# Minibinder mutations at a helical face of ribonuclease VapC

A lone tyrosine stands out in this site on the bacterial ribonuclease VapC. It belongs to a largely helical surface where leucines, isoleucines and alanines lie alongside a glutamate, a histidine and a glutamine.

Target sequence: MNVVDSSGWIEYLSGGPNVAFFSEPIEDVDSLLVPTLSLFEVYRHLLRHGGKAHALTIVAAMRQGRIVDLDDRLALDAAELSVATRLALAASMLLATARAHGAMFWTQDADFEGIEGVRLKRKP

Starting binder, 63 residues: MTNEELYDRWAAELEEYAKGGRGAPIARAALSIIEANPDLKYSDEMVELLRTAVRTVRLRRAQ

A model of the two together, with the target as the first chain:
């Protein structure tokens, strides 16, 4: 199972330098977990920088994975993780989601360097 | 080209992409949206949706 950081979704969609890295988990939809927070972040970004038609298409593609809601247990786990790792709110929520499902977390954010269960490819 | 011509061309192209290969999930998603909205067939909104999906999938396949 795989969870992709919101910036990884944006990288995949824009065809940026790390597109091949993120193509692996994103195109394996049977193993893809999509936190509701990722829907929010990607949809908002696309509404601001693209058009509604594009944003809706991408949300529909994301929904081909398994949608994972943030519940109260996960929120508390993410808070503890945030304190332990110094990750920001969104980052800790996404990583906690991945850990709750035994999933690999895919990111290009250097703040994840050295964190177990993470596939990291830094932006060039 | 008319919206009808663009819609039909791009939907057919996405149907081929949806069979497999890079970007197939995006193609399937776009097709699912137009199928769920038959009352908007040939609308500017659906034509733009198809255009952006085709462009995105073509970029994935051009590697």

The binder presents its second helix to target V29, T57, A60, A61 and Q64, the preceding loop to target E27, and its third helix to target H54 and the tyrosine, Y12. All structures and effects described here come from calculation, not from experiment. Each mutant is compared with the parent, the best design up to that point.

## T52A

Binder T52, in helix 3, rests against target H54. With alanine there, predicted binding is essentially unchanged, and the parent stays. Alanine still meets H54, suggesting that the threonine hydroxyl adds little.

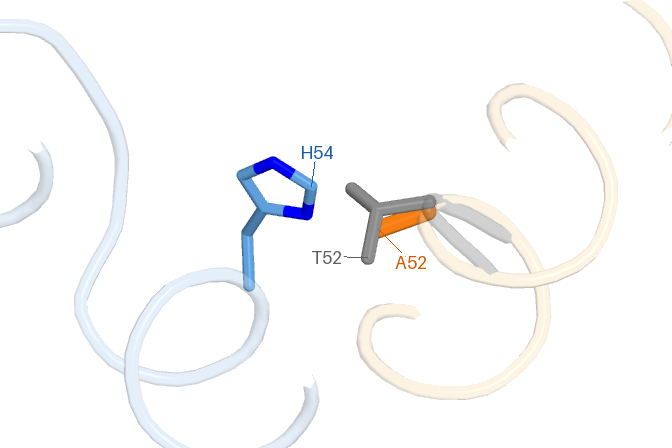
T52A beside target H54, with the old side chain gray, the new one orange and target residues blue. The close-ups each come from a single predicted structure, whose polar contacts are dashed; only those that persist from model to model count as bonds in the text.

## I26T

Binder I26, in helix 2, grazes target Y12, T57 and A61. Threonine is disfavored by the calculation. The mutant cannot be placed reliably, so its contacts are unknown, though a smaller, polar residue may suit this mostly nonpolar patch poorly.

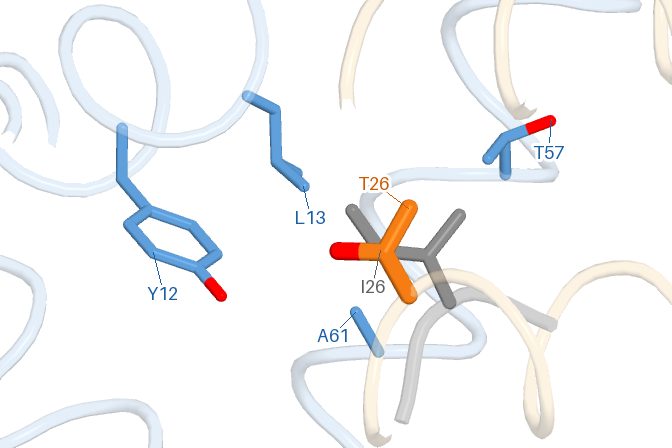
I26T with target Y12, L13, T57 and A61.

## I26L

Leucine now replaces the same isoleucine near target Y12, T57 and A61. Predicted binding is weaker, again without a dependable pose. Since leucine is similarly hydrophobic, the position probably depends on isoleucine's shape as well.

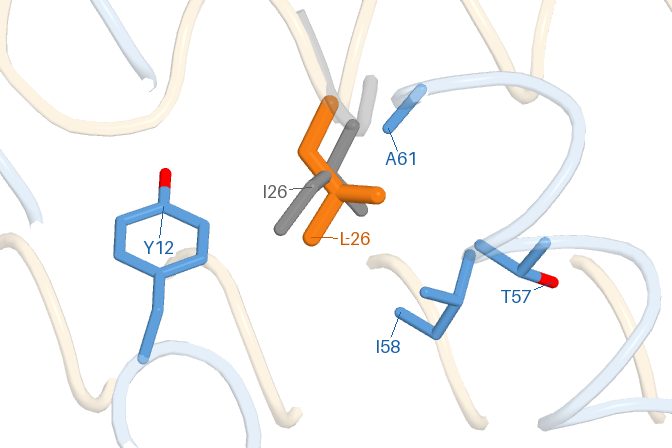
I26L with target Y12, T57, I58 and A61.

## P25K

Binder P25, early in helix 2, lies against target V29 and hydrogen-bonds through its backbone to target Q64. The calculation disfavors lysine. No trustworthy pose emerges, but a flexible, charged chain may be a poor partner for valine.

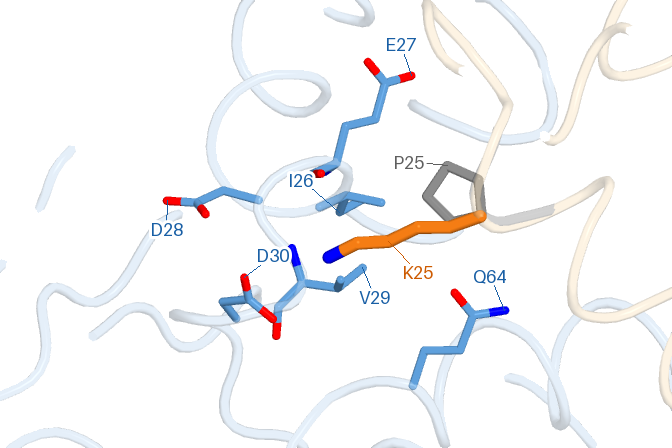
P25K laid onto the parent's pose, with target I26, E27, D28, V29, D30 and Q64.

## A29G+T52Q

Binder A29, in helix 2, sits against target A60 and A61, while binder T52 meets target H54. Predicted binding is far stronger, and this mutant becomes the parent.

Binder Q52 hydrogen-bonds to the H54 backbone, G29 only skims target T57, A60, A61 and Q64, and binder I33 gains contact with target L56. Glutamine's reach may supply an anchor while glycine lets the helices settle together, but neither mutation is tested alone.

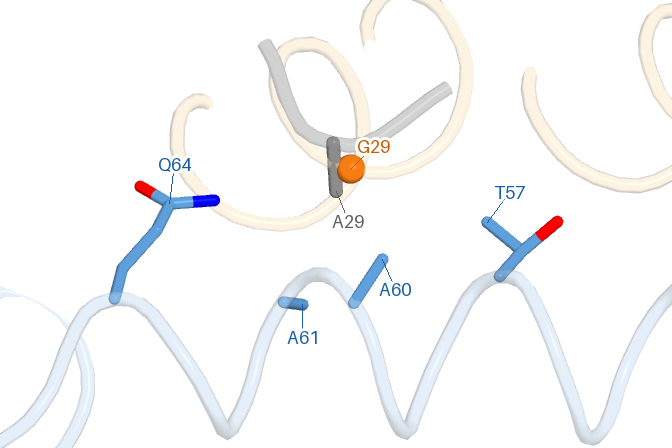
A29G with target T57, A60, A61 and Q64.

## R22P

Binder R22, in the loop before helix 2, brushes target A20, S23 and E27. Proline is favored by the calculation and is carried forward. It keeps only a glancing contact with E27, so the gain may come from a stiffer loop.

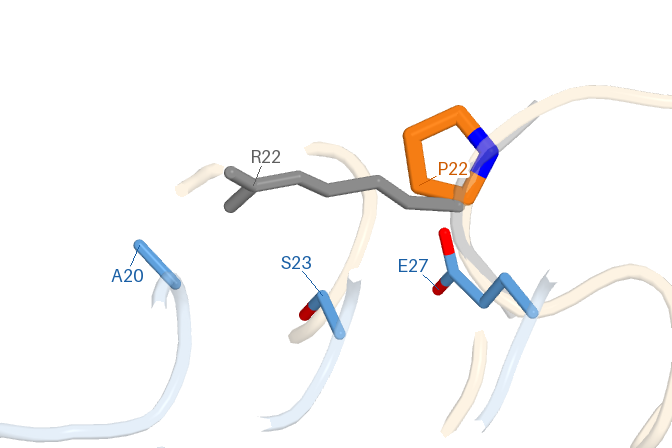
R22P with target A20, S23 and E27.

## P25R

In this parent, binder P25 contacts target E27 and V29 and retains its backbone bond to target Q64. Arginine makes predicted binding far weaker.

It keeps that bond and adds hydrogen bonds to the backbones of target I26 and A61. However, binder G23 loses its backbone bonds to target Y12 and E27, and binder R28 loses its bond to Q64. Accommodating the long side chain appears to cost its neighbors more than it earns.

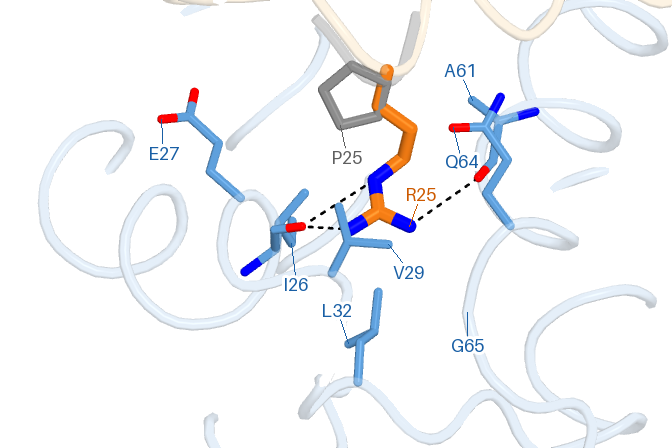
P25R with target I26, E27, V29, A61 and Q64.

## L49Y+L59F

In helix 3, binder L49 leans on target A53, and binder L59 lightly touches target L13, S14 and G15. The pair is strongly disfavored by the calculation.

Y49 keeps A53 and hydrogen-bonds to target T57, and F59 settles on G15, but binder I33 loses T57. Tyrosine may compete with I33 for that threonine, although the two mutations' effects cannot be separated.

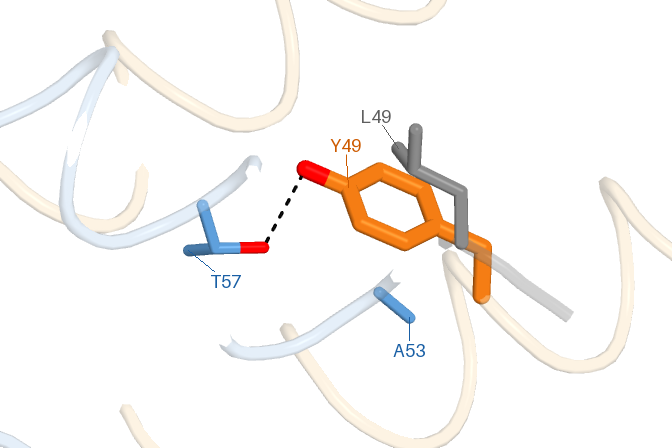
L49Y with target A53 and T57.

## W10L+P22L

Binder W10, in helix 1, has no lasting target contact, and binder P22 just reaches target E27. Predicted binding is much weaker with two leucines.

L10 stays off the target, and L22 grazes target S23 and E27. Binder R60 loses target V19 and gains target L13 and S14. Either mutation could alter the binder's own structure.

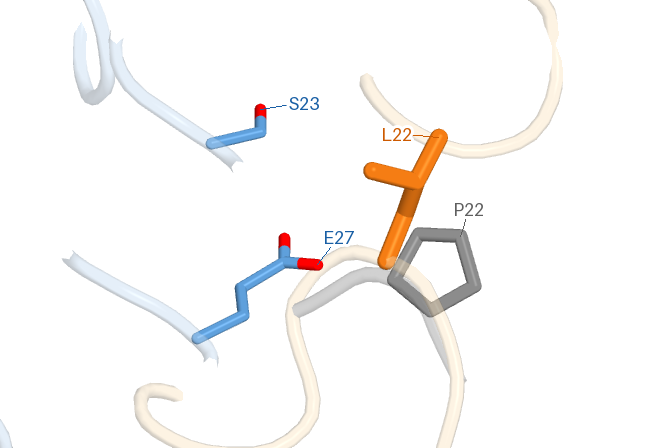
P22L, from the double mutant, with target S23 and E27.

## P22L

Here binder P22, at the edge of target E27, changes alone. The calculation strongly disfavors it, so a large loss does not require W10L. Leucine again only grazes target S23 and E27, supporting the idea that proline matters for loop shape.

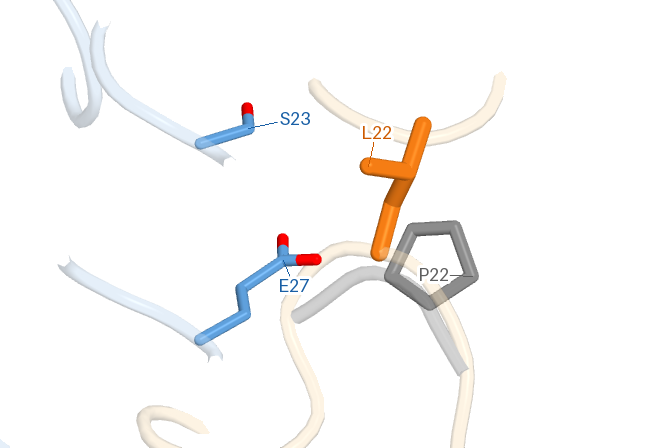
P22L with target S23 and E27.

## R60I

Binder R60, late in helix 3, hydrogen-bonds to the backbones of target Y12 and L13 and lies against target Y12 and V19. Predicted binding is stronger with isoleucine, which joins the parent.

I60 retains only the packing against Y12. Elsewhere, binder I26 and T56 gain contact with L13, and binder Q52 adds a bond to the backbone of target G50. A compact nonpolar residue seems to let both helices seat better, outweighing the lost hydrogen bonds.

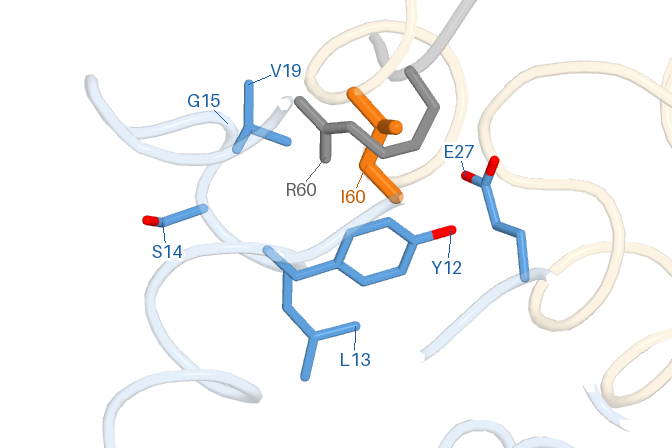
R60I with target Y12, L13, S14, G15, V19 and E27.

## T56Y

Binder T56, in helix 3, contacts target L13 and H54. Tyrosine is heavily disfavored by the calculation.

It keeps both contacts, reaches target I58 and hydrogen-bonds to H54, while binder L59 gains target G15. Yet binder Q52 loses its bond to target G50, suggesting that the bulky ring shifts helix 3.

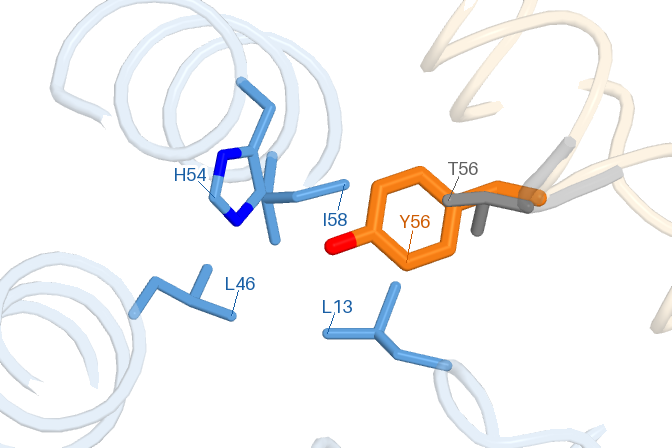
T56Y with target L13, L46, H54 and I58.

## P25I

Isoleucine replaces binder P25, which touches target E27 and V29 and bonds to target Q64. The calculation shows no clear preference, so proline stays.

I25 keeps the backbone bond and nestles against target Y12, I26, V29, A61 and Q64. This patch apparently accepts another nonpolar residue, though the wider contact brings no predicted gain.

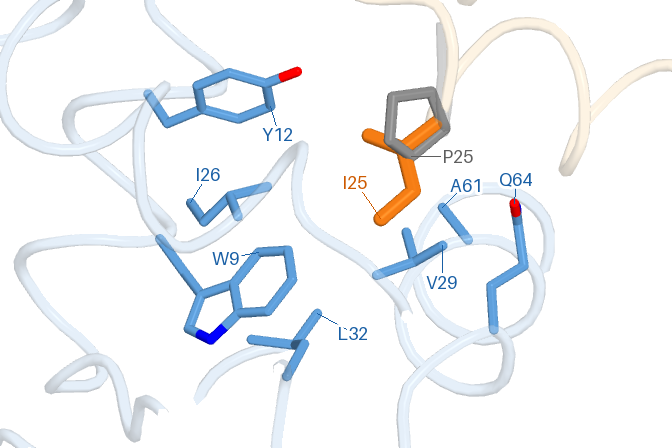
P25I with target Y12, I26, V29, A61 and Q64.

## G21E+L49F

Binder G21, in the loop, skims target E27, and binder L49 rests on target A53. Together the mutations give far weaker predicted binding.

E21 brings its negative charge against E27, and F49 moves to target T57. Binder I33 loses target L56, binder L59 loses target S14, and binder Q52 loses its bond to target G50. Charge repulsion and aromatic bulk are both plausible causes.

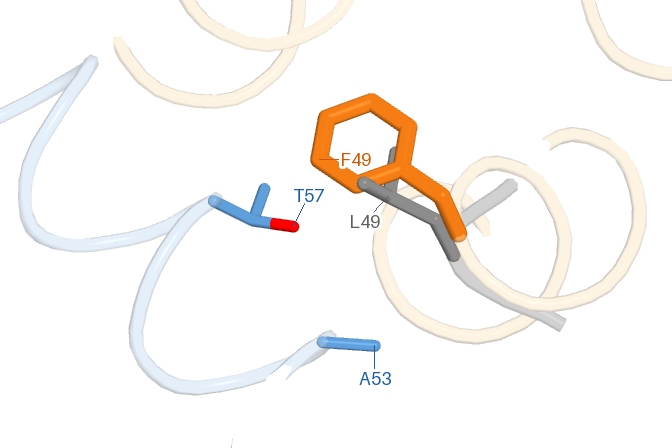
L49F with target A53 and T57.

## R28H+L49F

Binder R28, in helix 2, hydrogen-bonds to target Q64, while binder L49 meets target A53. The calculation strongly disfavors this mutant.

The shorter histidine scarcely reaches Q64, and F49 covers target A53 and T57. Binder I33 loses target L56 and T57, and binder Q52 again loses target G50. The recurring disruption suggests crowding by the ring, but the missing arginine bond may also matter.

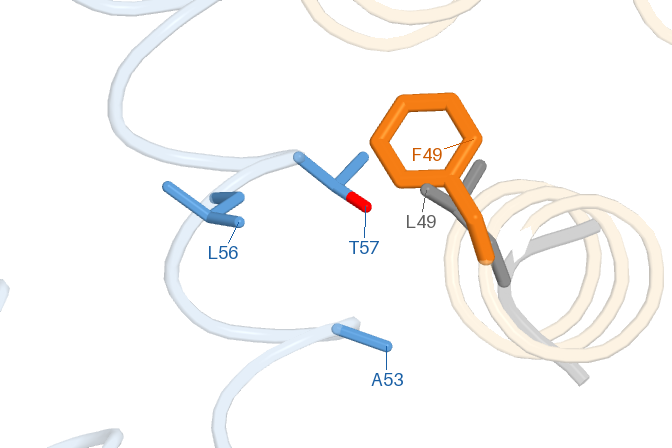
L49F with target A53, L56 and T57.

## P25N+R28F

Binder P25 and R28 both hydrogen-bond to target Q64, the proline through its backbone while also touching target E27 and V29. Predicted binding is far weaker.

The pose is too uncertain to read contacts from. Asparagine makes position 25 polar and phenylalanine cannot reproduce arginine's hydrogen bond, so either could contribute.

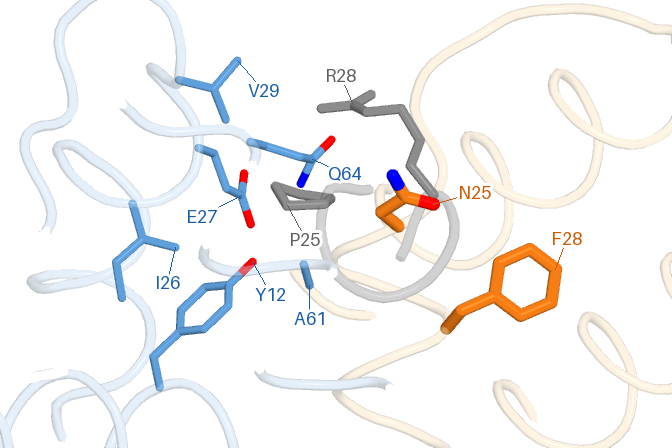
P25N+R28F with target Y12, I26, E27, V29, A61 and Q64.

## T56G+Q63T

Binder T56 lies against target L13 and H54. The binder's terminal Q63 touches target G15 and V19 and hydrogen-bonds to the G15 backbone. This combination is disfavored by the calculation.

G56 makes no stable contact, and T63 keeps only V19. Binder L59 gains G15, but binder Q52 loses its bond to target G50. Both shorter residues give up interactions, and glycine may also loosen the helix.

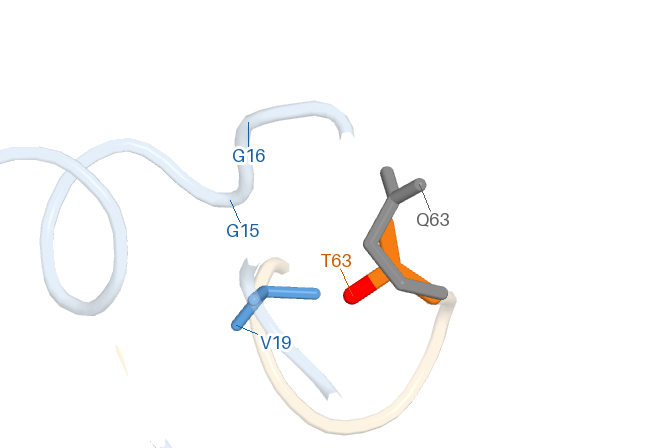
Q63T with target G15, G16 and V19.

## R22P+A29G+T52Q+R60I

The best design carries these four mutations. Its predicted binding is far stronger than the starting design's, and its interface is modelled with confidence.

Final sequence: MTNEELYDRWAAELEEYAKGGPGAPIARGALSIIEANPDLKYSDEMVELLRQAVRTVRLIRAQ

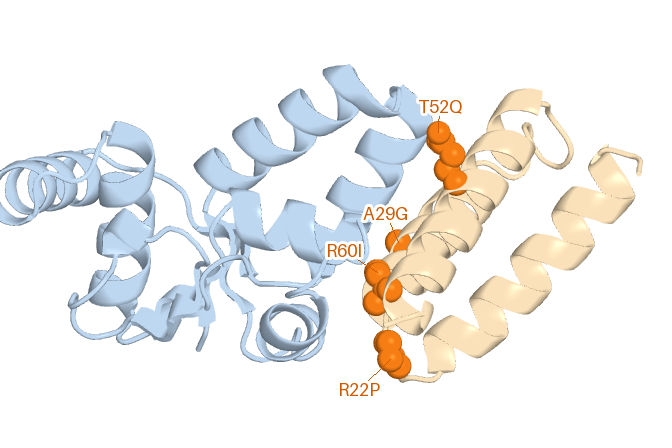
The whole final complex, with the target pale blue, the binder pale orange and side chains that differ from the start as orange spheres.

## What VapC wants from a binder

The predictions favor compact, mostly nonpolar side chains across the middle of the site. Binder I26 meets target Y12, L13 and I58, binder I33 covers target L56, T57 and A60, and binder I60 rests on Y12. Along helix 3, binder L49 meets target A53, and binder T56 spans target L13 and H54.

Modelled hydrogen bonds surround this packing: binder G23 to target Y12 and E27, binder P25 and R28 to target Q64, binder Q52 to the backbones of target G50 and H54, and binder Q63 to target G15. The calculation favors binder Q52 together with G29, prefers proline at binder position 22, and accepts proline or isoleucine at 25.

In the binder, the predictions argue against long cationic residues at 25, leucine at 22, threonine or leucine at 26, and tyrosine at 56. Aromatics at 49, an acid at 21, replacing R28 and shortening residues 56 and 63 also look unfavorable, though only paired mutations test them. Added contacts are worth weighing against those they displace, especially at binder G23, I33 and Q52.